User: Which surface does this nanobody cover on its target, a bacterial Ig-like domain-containing protein from Magnetococcus?

Target: MSNCIDGTLGVNFTKRASRPDFQLGHTVRGNENTLWIYVLAAEAVATGSCTVNTTTYALTDAAGNHTAEAAFAAGEYGWVKQSAGLTV

Starting nanobody: QVQLQESGGGLVQAGGSLRLSCAKSGRSSKIASMGWFRQAPGKEREFVAAITWNTGKPNYADSVKGRFTILRDKGMNTAYLQMNSLEPEDTAVYYCAAVVLDDDTGRAEKFWGQGTQVTVSS

Folding the sequences together gives this model.
């Protein structure tokens, strides 16, 4: 089952939380050399393409260089996947 | 520092209505969004509704769509949550939350209000 990619001790990349489980900007490596970054949603973000502001670590729904594998409500924390061919 | 002042909670019978408000004050910072989460005893705090500050676009949890309406007044830095057709399952402490950009650090931050009890009796 690959709907939850765990590159570190039990990290659930689809979890959304009202309080941070990690520092904003924290990165972890997932399966198949994927990179994931911890963010705070500034607005509702649908699954799919999204934008991380690399200064603030705010997440917005605009298409960009990351992918949300589960939706965010505004004010939720969680992980987004860096798109292929992009490094942080 | 940023402060969120909430008001409007209380006790209401099932089918009734309440309006919550949340005003941001204190340190100058840009609001990205404001909204409410709620927490029933023994449960994690869950999203209810939020509004994107610049656009006024609302977003709601599925459990409240069609019953709750969120609005904002940019001039007053205030959000409002109109809660209609309340059910006993809506009973919780409602916490205002704001996502802001901190002028000093440049990072996104989330602030919470003090919480407002909403109790819906049958």
């Amino acid at each position: 089952m690959s709907n939850c990619i765990d590159g570190t001790l039990g990290v659930n990349f689809t979890k959304r939380a009202s309080r941070p489980d990690f520092q904003l900007g924290h990165t972890v490596r997932g399966n198949e050399n994927t990179l994931w970054i911890y963010v705070l949603a500034a607005e509702a973000v649908a699954t799919g393409s999204c934008t991380v502001n690399t200064t603030t670590y705010a997440l917005t729904d605009a298409a960009g260089n990351h992918t949300a594998e589960a939706a965010f409500a505004a004010g939720e924390y969680g992980w987004v996947k860096q798109s292929a061919g992009l490094t942080v | 520092q940023v402060q969120l002042q909430e008001s409007g909670g209380g006790l209401v019978q099932a089918g009734g209505s309440l309006r919550l408000s949340c005003a941001k004050s204190g340190r100058s910072s840009k609001i990205a969004s404001m909204g409410w989460f709620r927490q029933a005893p023994g449960k994690e705090r869950e999203f209810v509704a939020a509004i994107t500050w610049n656009t006024g676009k609302p977003n709601y949890a599925d459990s409240v769509k069609g019953r709750f309406t969120i609005l904002r007044d940019k001039g007053m830095n205030t959000a409002y949550l109109q809660m209609n057709s309340l059910e006993p399952e809506d009973t919780a402490v409602y916490y205002c939350a704001a996502v802001v950009l901190d002028d000093d650090t440049g990072r996104a931050e989330k602030f919470w209000g003090q919480g407002t009890q909403v109790t819906v009796s049958s």

Expert: It covers strands and loops rich in alanine and threonine, along with target L40, Y57 and Y77. All structures and binding outcomes here are computed estimates, not measurements.

User: Is binding impaired by the nanobody mutation E109→A?

Expert: No, it's predicted to be preserved. This CDR3 position only grazes target L40 with either side chain, so its charge seems dispensable. The starting design remains the current lead.

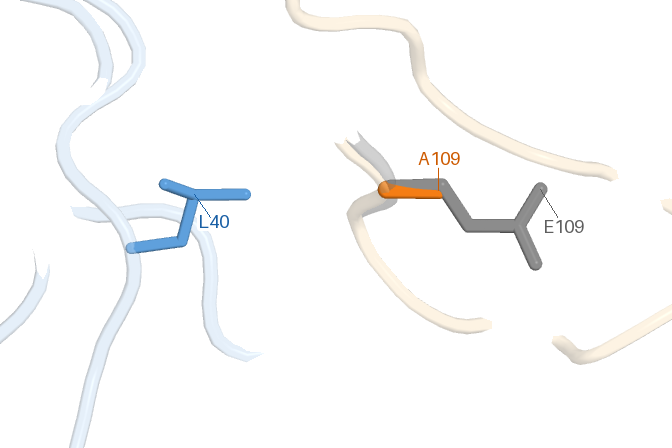
E109→A beside target L40, with the old side chain gray, the new one orange and the target blue. These views use one predicted model apiece and draw its polar contacts as dashes; the description keeps to bonds found in a majority of the models.

User: Is the S33→E/G106→D variant going to bind worse?

Expert: Yes, far worse in the prediction, with no reliable pose. In the current lead, binder S33 in CDR1 hydrogen-bonds to the backbone of target A42, while binder G106 skims target T55 and T56. Glutamate may be too long to keep that bond, though either mutation could be responsible.

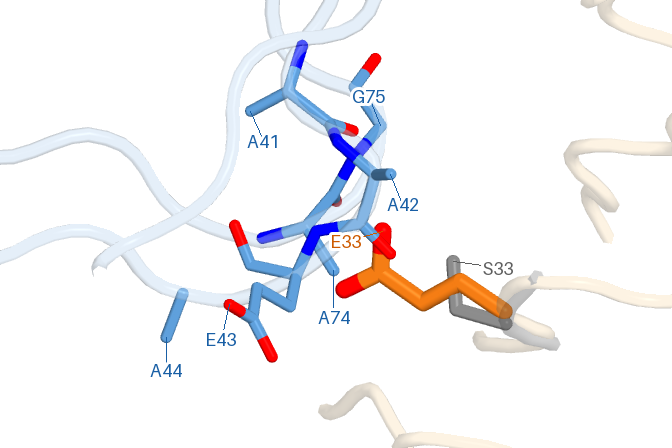
S33→E laid onto the earlier pose, near target A42, E43 and A74.

User: Could G106→N/R107→Y weaken the interaction?

Expert: Yes, it's expected to weaken it. Binder N106 stays at the fringe of target T55 and T56. Binder Y107 keeps arginine's packing against target Y57 and adds target L24, so the contacts don't explain the decline.

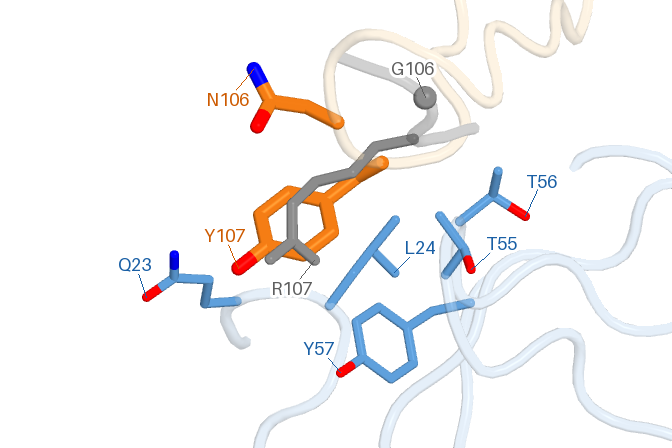
G106→N/R107→Y with target L24, T55, T56 and Y57.

User: How would A32→R change the interaction?

Expert: It would greatly weaken predicted binding. Binder A32 rests against target A42, and with arginine no convincing complex emerges. A long, charged side chain probably suits this small nonpolar contact poorly.

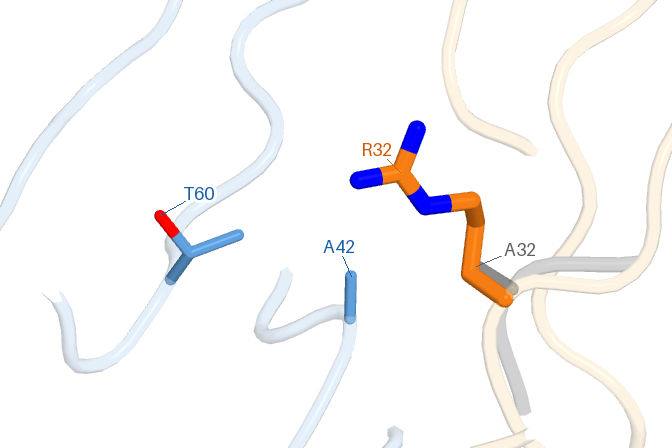
A32→R with target A42 and T60.

User: Does V99→F tend to improve or spoil binding?

Expert: It's predicted to spoil it badly. Binder V99 in CDR3 sits against target L40 and A42, whereas the variant has no dependable placement. The aromatic ring may need more room than this spot offers.

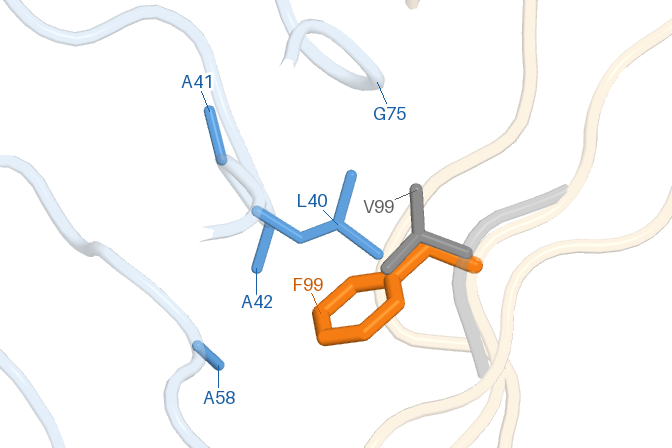
V99→F overlaid on the earlier pose, among target L40, A42 and A58.

User: Is binding impaired by T52→G?

Expert: Yes, modelled binding is impaired. Binder T52 in CDR2 brushes target E43, while glycine makes no lasting contact. Binder R107 gains a hydrogen bond to the backbone of target L24, but a more flexible CDR2 may outweigh that.

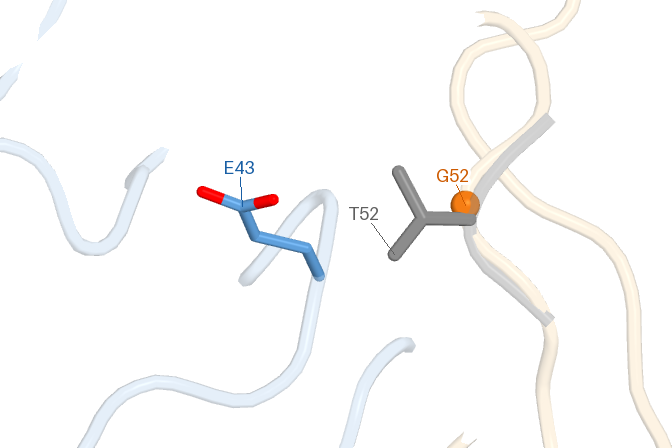
T52→G beside target E43.

User: Is A50→V/L101→N going to bind worse?

Expert: Yes, it's computed to be far worse, and its pose is uncertain. Beforehand, binder A50 just reaches target A74 and binder L101 leans on target T56. A polar amide may replace leucine's packing poorly, but this step doesn't separate the mutations.

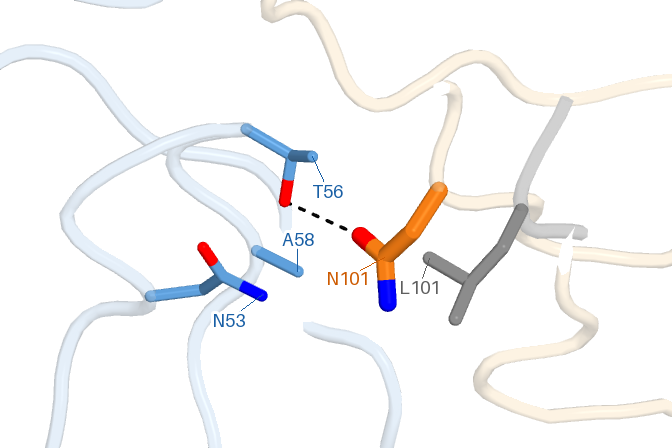
L101→N with target N53, T56 and A58.

User: Could S33→A/K110→S weaken the interaction?

Expert: Yes, a severe weakening is predicted, with no trustworthy pose. Alanine lacks the hydroxyl that bonds to target A42. Binder K110 hydrogen-bonds to the backbones of target S18 and G75 and lies against G75 and Y77, a reach serine probably cannot match. Either loss could matter.

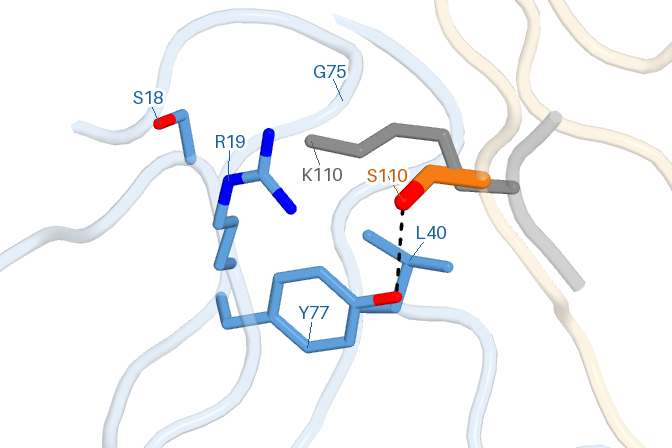
K110→S with target S18, G75 and Y77.

User: How would T52→N/V99→Y change the interaction?

Expert: It should weaken it sharply, as modelled. The light touch on target E43 and the packing on target L40 and A42 give way to an unresolved pose. This echoes V99→F and suggests that rings fit poorly, although T52→N may contribute.

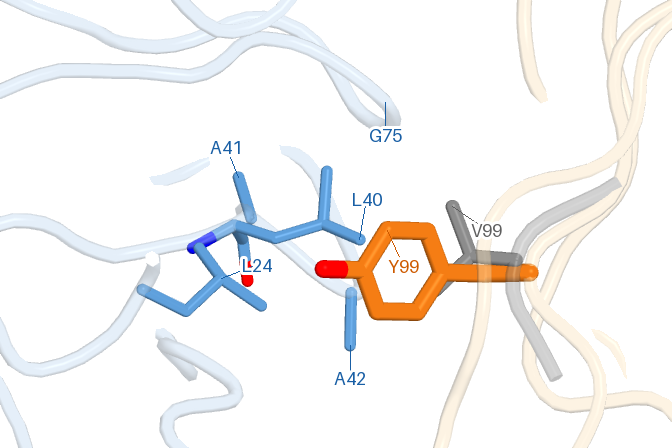
V99→Y placed on the earlier pose, near target L40, A41 and A42.

User: Does A32→L/T55→K improve or spoil binding?

Expert: It improves predicted binding, and this variant becomes the current lead. Binder L32 still meets target A42, perhaps offering more nonpolar surface without arginine's charge. Binder position 55 has no stable contact before or after. Binder T52 now presses on target E43, while binder V99 loses target A42. Neither mutation can take sole credit.

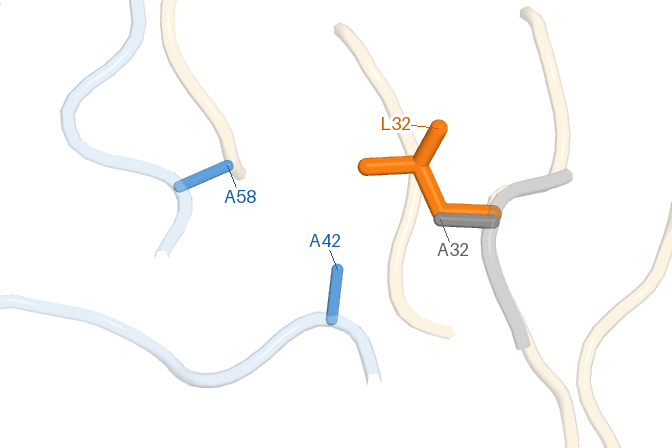
A32→L with target A42 and A58.

User: Is binding impaired by adding E109→Q?

Expert: No, it's expected to hold about level. Glutamine, like glutamate, only skirts target L40, again suggesting that the charge matters little. The current lead keeps E109.

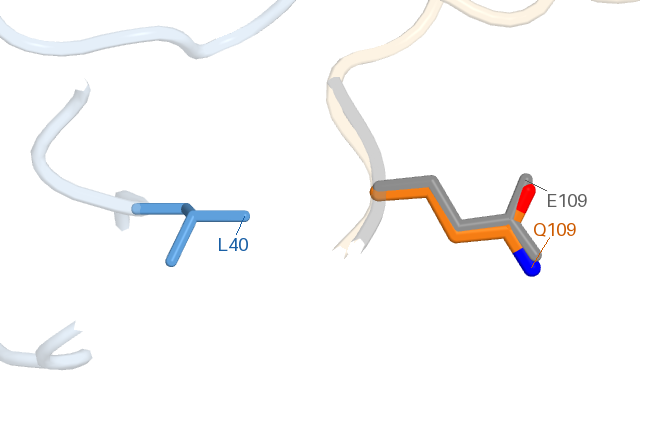
E109→Q beside target L40.

User: Is N59→Y/L101→F going to bind worse?

Expert: Yes, much worse by prediction. Binder N59 lies against target A44 and binder L101 against target T56, but the variant finds no credible pose. One or both rings may crowd these small residues.

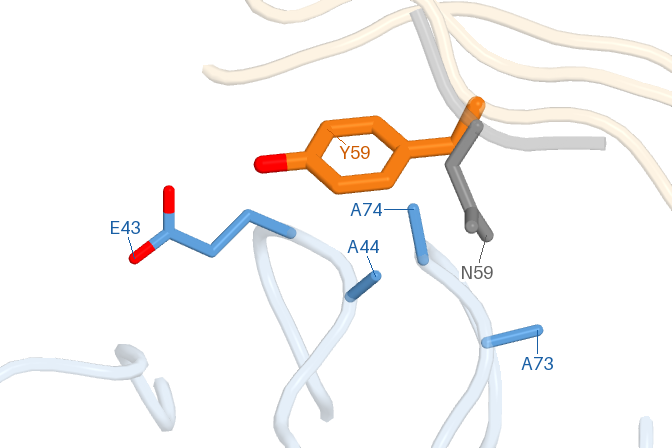
N59→Y with target E43, A44, A73 and A74.

User: Could L101→I/E109→A weaken the interaction?

Expert: Unlikely; it's predicted to strengthen it, and both mutations join the current lead. Binder I101 retains the packing on target T56, binder A109 still hardly reaches target L40, and binder T52 loses its packing on target E43. Since E109→A alone is neutral in the starting design, isoleucine's branching may be what helps, though the contacts show no clear gain.

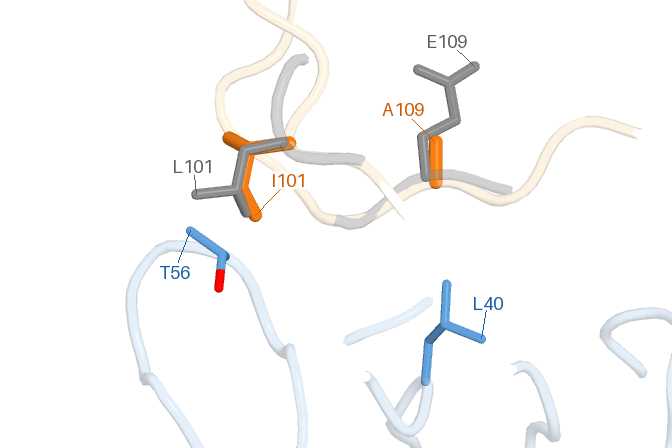
L101→I/E109→A with target L40 and T56.

User: How would A108→G/K110→L change the interaction?

Expert: It would weaken computed binding drastically, leaving no settled pose. Binder A108 nestles against target L40 and A58 and shares a backbone hydrogen bond with target T56. Glycine removes the methyl and may loosen the loop, while leucine cannot make lysine's side-chain bonds to target S18 and G75. Either could account for the drop.

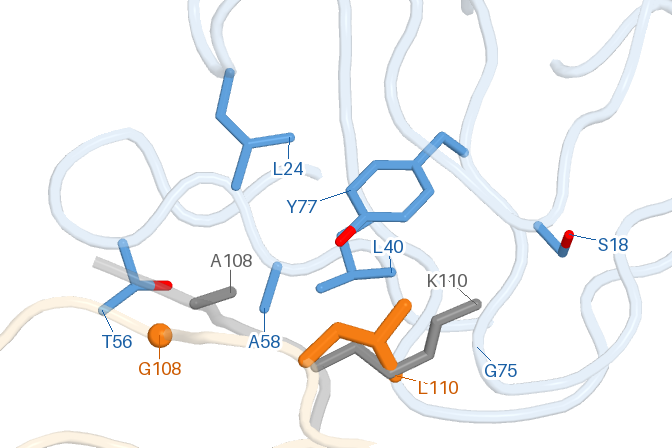
A108→G/K110→L laid onto the earlier pose, with target S18, L40, T56, A58 and G75.

User: Does K30→S tend to help or hurt binding?

Expert: It seems to do neither in the prediction. Neither residue at this CDR1 position holds a contact with the target, and the current lead keeps K30.

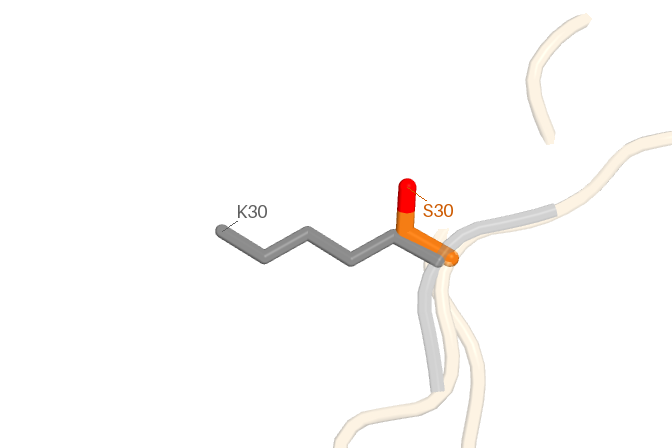
K30→S, with no target residue close enough to draw.

User: Is binding impaired by A50→V/R107→L?

Expert: Yes, it's predicted to suffer. Binder V50 turns a faint touch on target A74 into packing, and binder L107 keeps target Y57 while adding T56. However, binder framework residue W112 loses its packing on target S18. That may offset the gains, but neither mutation is isolated.

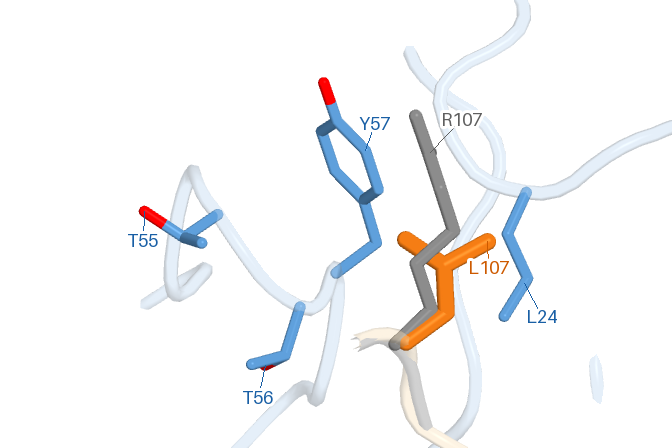
R107→L with target L24, T55, T56 and Y57.

User: Is the N59→D variant going to bind worse?

Expert: No, it's expected to bind better, and it becomes the current lead. Aspartate is close to asparagine in size and still rests on target A44. Binder R45 now comes near target R19, a normally unfavorable pairing of like charges, so the contacts leave the gain unexplained.

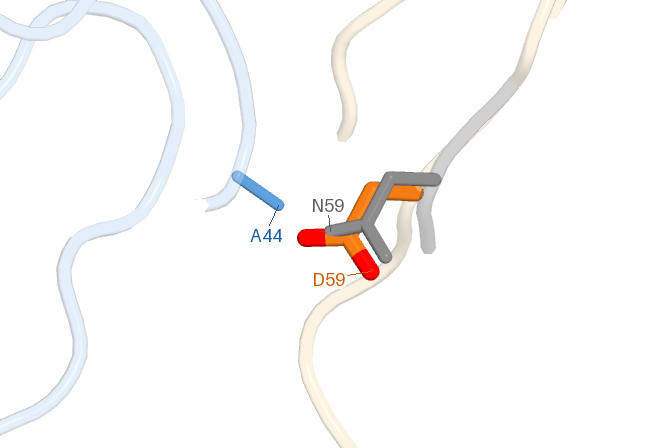
N59→D beside target A44.

User: Which design is best overall?

Expert: The one carrying A32→L/T55→K/N59→D/L101→I/E109→A. It is predicted to bind far better than the start, with a confidently modelled interface.

Its sequence: QVQLQESGGGLVQAGGSLRLSCAKSGRSSKILSMGWFRQAPGKEREFVAAITWNKGKPDYADSVKGRFTILRDKGMNTAYLQMNSLEPEDTAVYYCAAVVIDDDTGRAAKFWGQGTQVTVSS

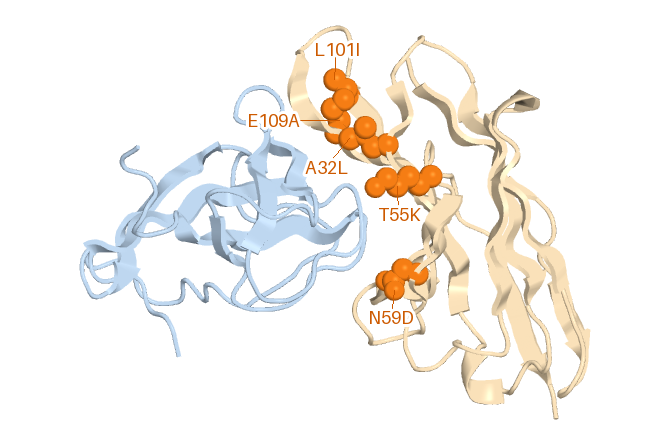
The final complex, with the target pale blue, the binder pale orange and side chains that differ from the start as orange spheres.

User: What does this target want from a binder?

Expert: The predictions favor aliphatic packing: binder L32 on target A42, V99 on target L40, I101 on target T56, and A108 on target L40 and A58. They also favor a compact D59 against target A44.

They favor keeping the hydrogen bonds to the target's backbone, from binder S33 to A42, A108 to T56, K110 to S18 and G75, and R107 to T55, with R107 also resting on target Y57. Binder framework residues F37, F47 and W112 add packing, though no step varies them. Binder positions 30 and 109 tolerate the substitutions tried.

The predictions disfavor arginine at binder position 32, phenylalanine at 99 and glycine at 52. With less certainty, because these mutations come in pairs, they also disfavor aromatic rings at 59 or 101, tyrosine at 99, asparagine at 101, and the tested replacements of S33, R107, A108 and K110.